Researcher: The target is a C1q domain-containing protein from Dreissena polymorpha.

Target sequence: MRSRPFYEGRGYDPATGIFTASVAGLYMFTVQYCPFPASMVYLEITHEGKPLQRSYHYEKVYGVCVSMQTFAKVAMGEKVWVRSIYSGDLYHQEGYMWNSFAGFLVHL

Starting minibinder: MKEKFIDFFAAEYSKSDGFKRKDVKNFNREDLEEEAKKTGKSLKEVVEERFEKLEKRLKKSGNFTMLATAQMAKKVALKLVE

This is the structural model for those sequences.
């Protein structure tokens, strides 16, 4: 029986929220976030502790979703994650308000 | 071997407080190859099926930003498994 290694060193780990690249290459990352009305949200896509992209949004009355994207060269074993620069509340509505983080290898 | 590498992830969050991760997909080469071996399908068929299932779910849930991301990742992945 083959044993599955712990996610350490590859892919997105749902326990930590950290993506670890399994191969060096150019990656695309995207974040959608939906600030709760009257809540300020300021997020960063972070590569090895350094900012790749930041996005800030405040809506007084409406719930809205915004997104940010970036491309970056990422080495094997390097980590990318989303951190909050300013704490705010996010809003979820099934059907149209999803908070999400995704990425993929564009080329080597 | 290196020219067929796939690395894709997607995480959706259904709660606003505490960022509880509801649905996580990691599509990497090793897992896709294992599924192909288990099912007798080609790697290409496994890639197509995994992305099509994800796309269907994202259309239903209305997460169109992630849908567009998945569609771009699918295109790259299919090229890599030719």
């Amino acid at each position: 029986m083959r044993s599955r290694p712990f996610y350490e060193g590859r892919g997105y780990d749902p326990a930590t929220g950290i993506f670890t690249a399994s191969v060096a290459g150019l990656y695309m990352f995207t974040v959608q976030y939906c600030p709760f009305p009257a809540s300020m949200v300021y997020l960063e896509i972070t590569h090895e502790g350094k900012p790749l992209q930041r996005s800030y949004h405040y809506e007084k009355v409406y719930g809205v979703c915004v997104s940010m994207q970036t491309f970056a060269k990422v080495a094997m074993g390097e980590k990318v994650w989303v951190r909050s620069i300013y704490s705010g509340d996010l809003y979820h509505q099934e059907g149209y308000m999803w908070n999400s983080f995704a990425g993929f290898l564009v080329h080597l | 071997m290196k020219e067929k590498f796939i690395d894709f992830f997607a995480a959706e969050y259904s709660k606003s407080d505490g960022f509880k991760r509801k649905d996580v997909k990691n599509f990497n080469r090793e897992d896709l190859e294992e599924e192909a071996k288990k099912t007798g399908k080609s790697l290409k068929e496994v890639v197509e099926e995994r992305f099509e299932k994800l796309e269907k779910r994202l259309k239903k849930s209305g997460n169109f930003t992630m849908l567009a991301t998945a569609q771009m990742a699918k295109k790259v992945a299919l090229k890599l498994v030719e």

Modeller: All structures and binding changes here are a model's predictions, not observations.

Researcher: What does M66->A do, in the binder's third helix?

Modeller: It is predicted to be damaging. M66 rests against target S100, and with alanine the model cannot place the binder reliably. The short side chain probably leaves that space unfilled.

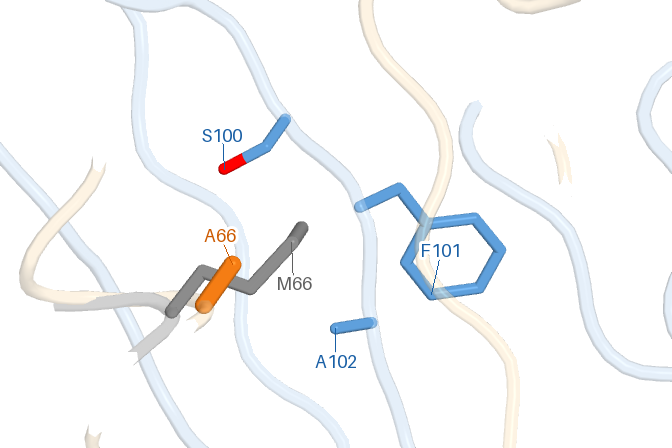
M66->A near target S100, F101 and A102, with the old side chain gray, the new one orange and target residues blue. Dashes in these pictures mark polar contacts in a single prediction; some don't hold up in repeat predictions, and the text doesn't count them.

Researcher: How about F9->H in the first strand, with S14->H in the following loop?

Modeller: That pair is predicted to be damaging. F9 sits among target Y12, F19, F29, F101, A102 and G103, and its backbone hydrogen-bonds to G103. H9 holds no lasting contact, H14 only grazes target L90 and H92, and the binder shifts. Polar histidine seems a poor fit for that aromatic pocket, though either substitution could contribute.

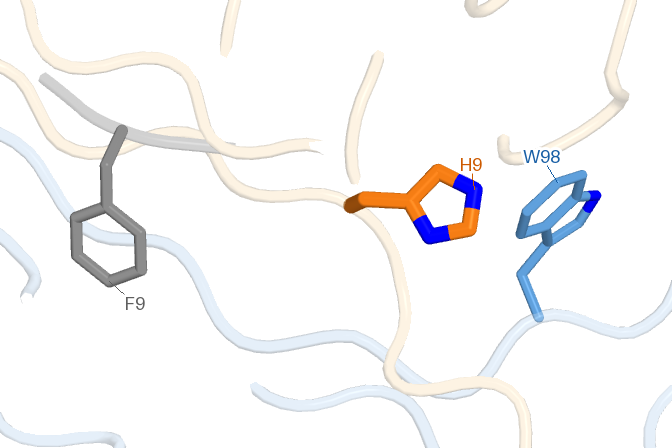
F9->H, with the old binder overlaid on the new pose and target W98 drawn.

Researcher: And A11->Y, also in the first strand?

Modeller: The prediction is that it is damaging. A11 touches target Y12 and pairs its backbone with target F101, whereas the tyrosine version has no dependable placement. A large ring may be hard to accommodate where the strands meet.

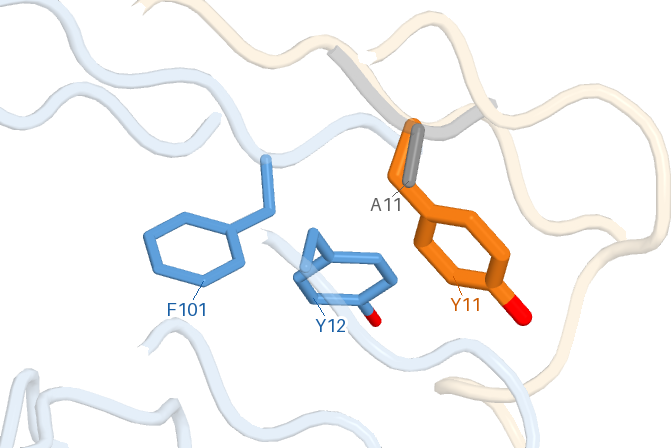
A11->Y beside target Y12 and F101.

Researcher: What about Y13->E on that strand, together with M66->N?

Modeller: These are predicted to be damaging. Y13 hydrogen-bonds to target Y12, pairs its backbone with N99 and lies against N99 and S100. The candidate's binding mode is uncertain, and losing M66 could be enough to explain that, so glutamate cannot be judged separately.

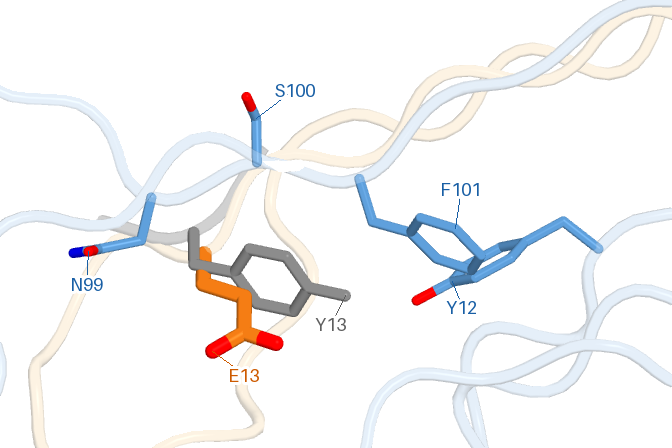
Y13->E with target Y12, N99, S100 and F101.

Researcher: Suppose the third helix takes M66->D and V76->Y.

Modeller: That is predicted to be severely damaging, and no clear binding mode emerges. Aspartate puts a charge where methionine meets target S100, while tyrosine adds bulk where valine only brushes target F104, L105 and V106. Either could be at fault.

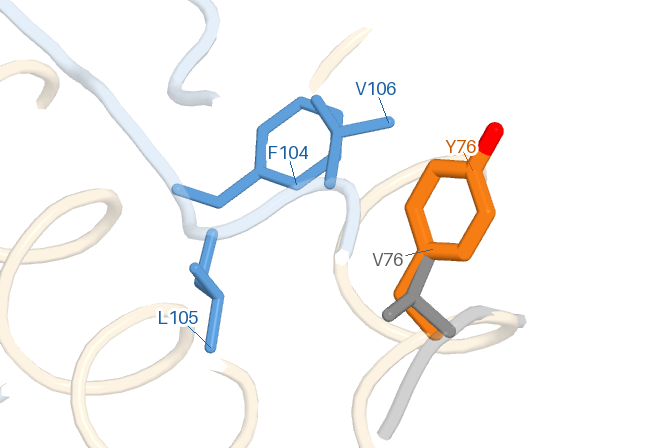
V76->Y overlaid on the earlier design's pose, near target F104, L105 and V106.

Researcher: What of F5->L near the N-terminus, E12->W in the first strand and K22->R in a loop?

Modeller: Together they are predicted to be damaging. L5 only skims target V23, which F5 lies against. W12 keeps the contact with target W98, and position 22 stays free of the target. Binder V76 gains target F104, but binder R21 loses its hydrogen bond to target P14. No single cause stands out.

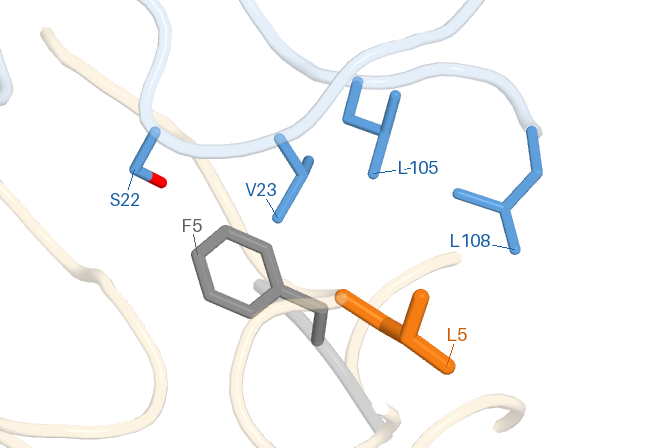
F5->L near target S22, V23, L105 and L108.

Researcher: And the loop substitutions E3->M and S14->T, with M66->K?

Modeller: The model predicts a severely damaging effect and cannot settle on a placement. E3 hardly reaches target L108, and S14 touches target H92. I suspect the charge replacing M66, but nothing isolates it.

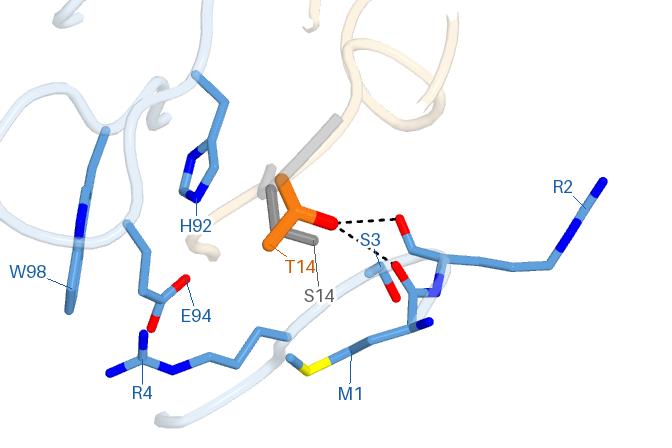
S14->T with target residues including H92, E94 and W98.

Researcher: How do E12->Y in the strand and F19->Y in the binder's loop fare?

Modeller: They are predicted to be damaging. Y19 stays against target L90 and adds a hydrogen bond to its backbone. However, Y12 gives up the contact E12 makes with target W98, and binder S14 leaves target H92. Those losses may outweigh the new bond.

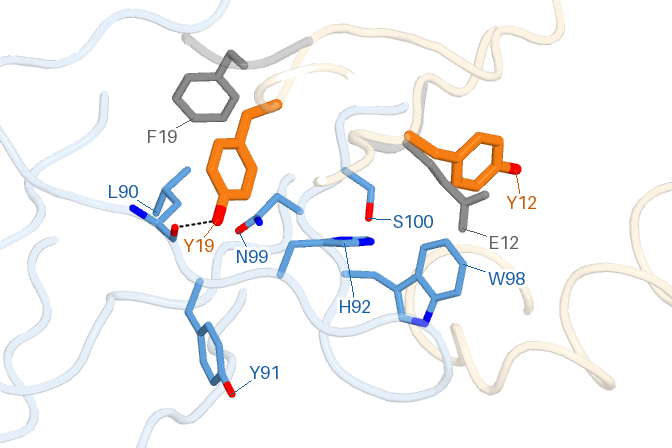
E12->Y and F19->Y with target L90, H92, W98, N99 and S100.

Researcher: What does K20->E do in that loop?

Modeller: It is predicted to be tolerated, with essentially no change. Neither side chain keeps hold of the target, which probably explains why reversing the charge matters little. The starting sequence remains the best design so far.

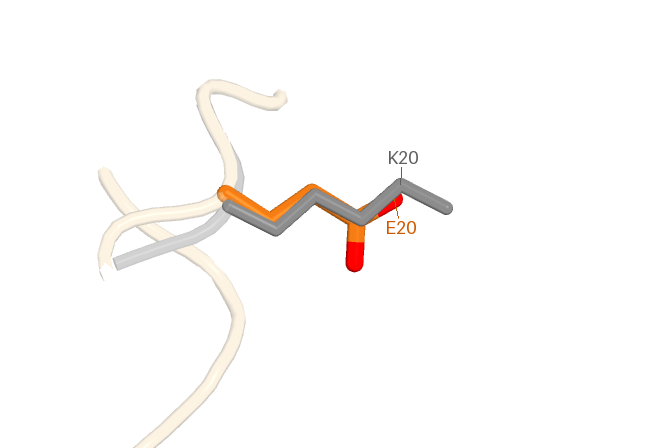
K20->E, with no target residue close enough to draw.

Researcher: And K15->E with R21->E, in the same loop?

Modeller: This pair is predicted to be advantageous, and both are carried forward. E15 loses lysine's faint contact with target H92. E21 still touches target Y12 and P14 and hydrogen-bonds to Y12, but drops the bond to P14. Binder T65 gains packing against target Q32, though it also does so with K20->E, so the contacts don't explain the gain.

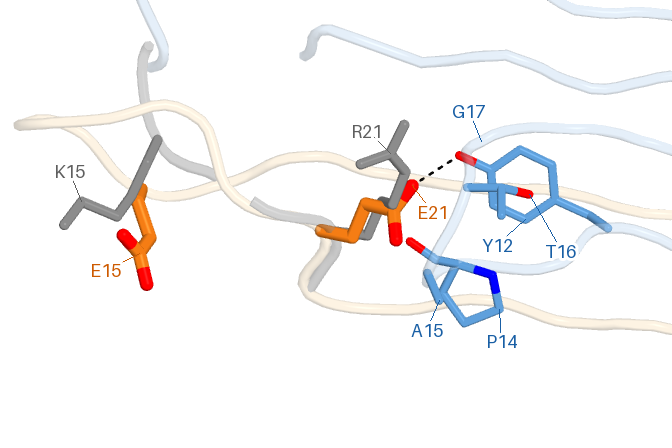
R21->E and K15->E with target Y12, P14, A15, T16 and G17.

Researcher: What about D7->E in the first strand, N26->Y in the second and L80->K in the third helix?

Modeller: Against the best design so far, they are predicted to be advantageous, and all three stay. E7 keeps aspartate's hydrogen bonds to target S22, Y27 and L105, and its longer side chain also packs against S22. K80 reaches the backbone of target L105 and V106, offering hydrogen bonds that leucine's side chain cannot. Y26 keeps target G11 but loses Y12, and binder E30 loses its salt bridge to target R10. The additions plausibly outweigh the losses, but the credit cannot be divided.

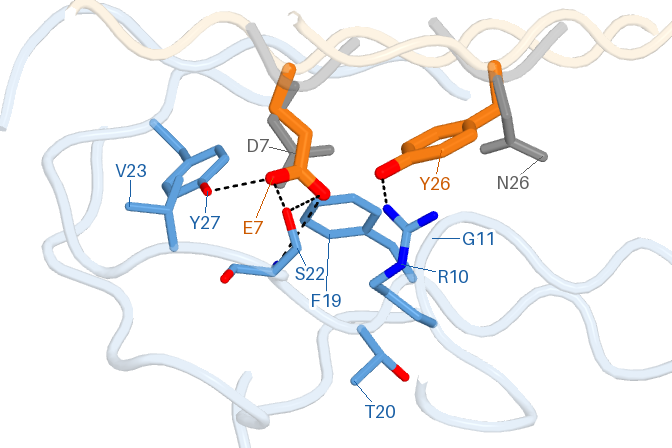
D7->E and N26->Y with target R10, G11, F19, S22 and Y27.

Researcher: How about F8->M in the first strand and A73->K in the third helix?

Modeller: They are predicted to be severely damaging, leaving the binder's position unresolved. F8 lightly touches target G103 and F104, and A73 sits against F104. A long, charged lysine may clash with that ring, or losing F8 may loosen the binder's own packing.

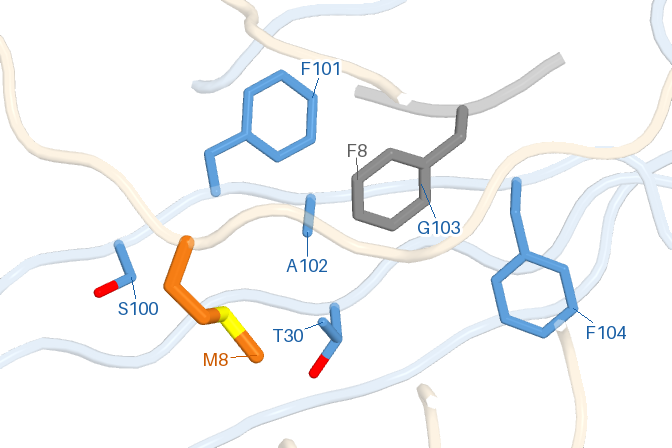
F8->M overlaid on the earlier design's pose, with target T30, A102, G103 and F104.

Researcher: And F5->K on its own?

Modeller: It is predicted to be advantageous, and joins the best design so far. F5 touches target V23 and L108, while K5 keeps V23, presumably through its hydrocarbon stem. Binder T69 gains a hydrogen bond to target T30, and binder V76 loses F104. The benefit may be indirect, but this position evidently needs no ring.

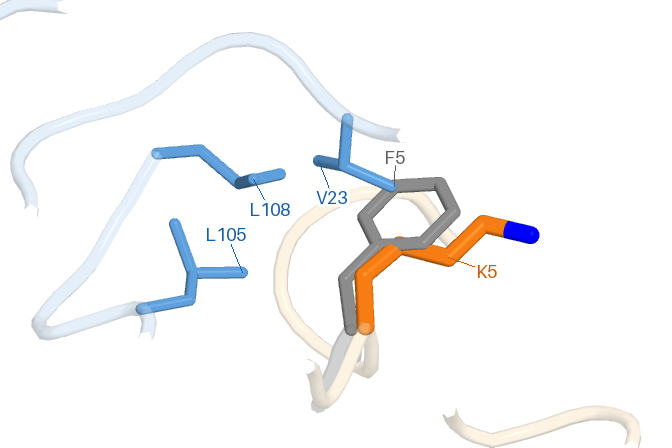
F5->K beside target V23, L105 and L108.

Researcher: What happens with A11->Y and Y13->K in the strand, plus S16->K in the loop?

Modeller: The combination is predicted to be severely damaging. Both strand positions keep their backbone bonds, and Y11 still touches target Y12. K13 loses the hydrogen bond to target Y12 and packs against H92 instead of N99 and S100, while K16 barely reaches H92. Binder T69 also loses its bond to target T30. A11->Y is a suspect, given its result alone.

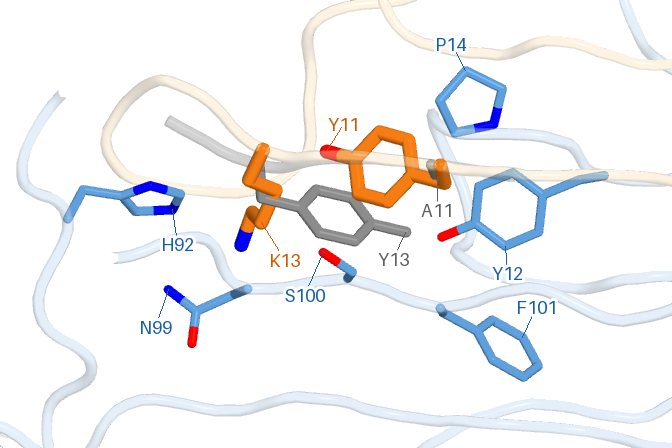
Y13->K and A11->Y with target Y12, H92, N99, S100 and F101.

Researcher: And E15->M in the loop with M66->F?

Modeller: Here the prediction is severely damaging, despite added contacts. M15 reaches target L90, and F66 adds target F101 to methionine's S100 and A102. Yet binder E7 and T69 lose their hydrogen bonds to target Y27 and T30. The rigid ring may disturb how the helix sits, although M15 could share the blame.

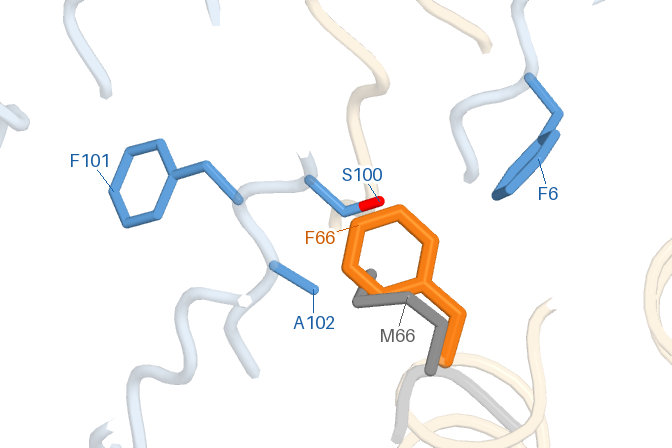
M66->F with target F6, S100, F101 and A102.

Researcher: What about Y13->K with S61->R, in the second helix?

Modeller: That candidate is predicted to be advantageous, and both substitutions are kept. K13 retains the backbone pairing and packing with target N99, but loses Y12 and S100. R61, like serine, touches target W98 and makes a backbone hydrogen bond with it. Binder F19 gains target Y12 and P14, perhaps using room that tyrosine leaves. Arginine often suits a tryptophan neighbour, but neither substitution is isolated.

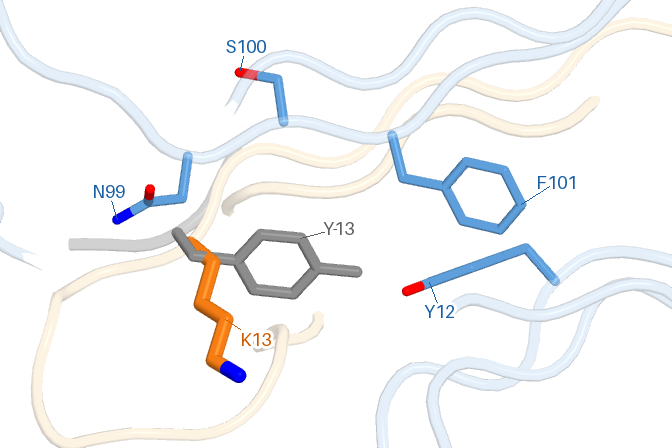
Y13->K with target Y12, N99, S100 and F101.

Researcher: Which design is best overall?

Modeller: The one carrying F5->K, D7->E, Y13->K, K15->E, R21->E, N26->Y, S61->R and L80->K. It is predicted to be far better than the start, with a confidently modelled interface, although E21 and K80 no longer show their earlier contacts.

Final sequence: MKEKKIEFFAAEKSESDGFKEKDVKYFNREDLEEEAKKTGKSLKEVVEERFEKLEKRLKKRGNFTMLATAQMAKKVALKKVE

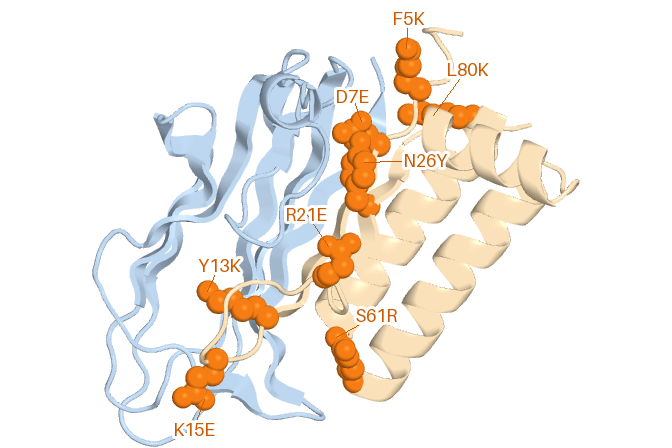
The final complex, with the target pale blue, the binder pale orange and side chains that differ from the start as orange spheres.

Researcher: So what does this target want from a binder?

Modeller: The predictions favor a strand whose positions 7, 9, 11 and 13 pair backbones with target L105, G103, F101 and N99. Along it, they favor an acidic side chain at 7 near target S22, phenylalanine at 9 in the aromatic pocket and small alanine at 11. Lysine suits position 5 and is acceptable at 13, while binder E12 and R61 meet target W98.

On the third helix, they favor flexible methionine at 66 against target S100 and A102, with T65 and T69 hydrogen-bonding to target Q32 and T30. Binder F8, M72 and A73 cover target F104.

They argue against bulk at 11 and against replacing M66, since every candidate that changes it fares worse. Histidine at 9 and lysine at 73 also look risky, though both appear only in combinations. Extra contacts are not worth pursuing if they displace existing ones.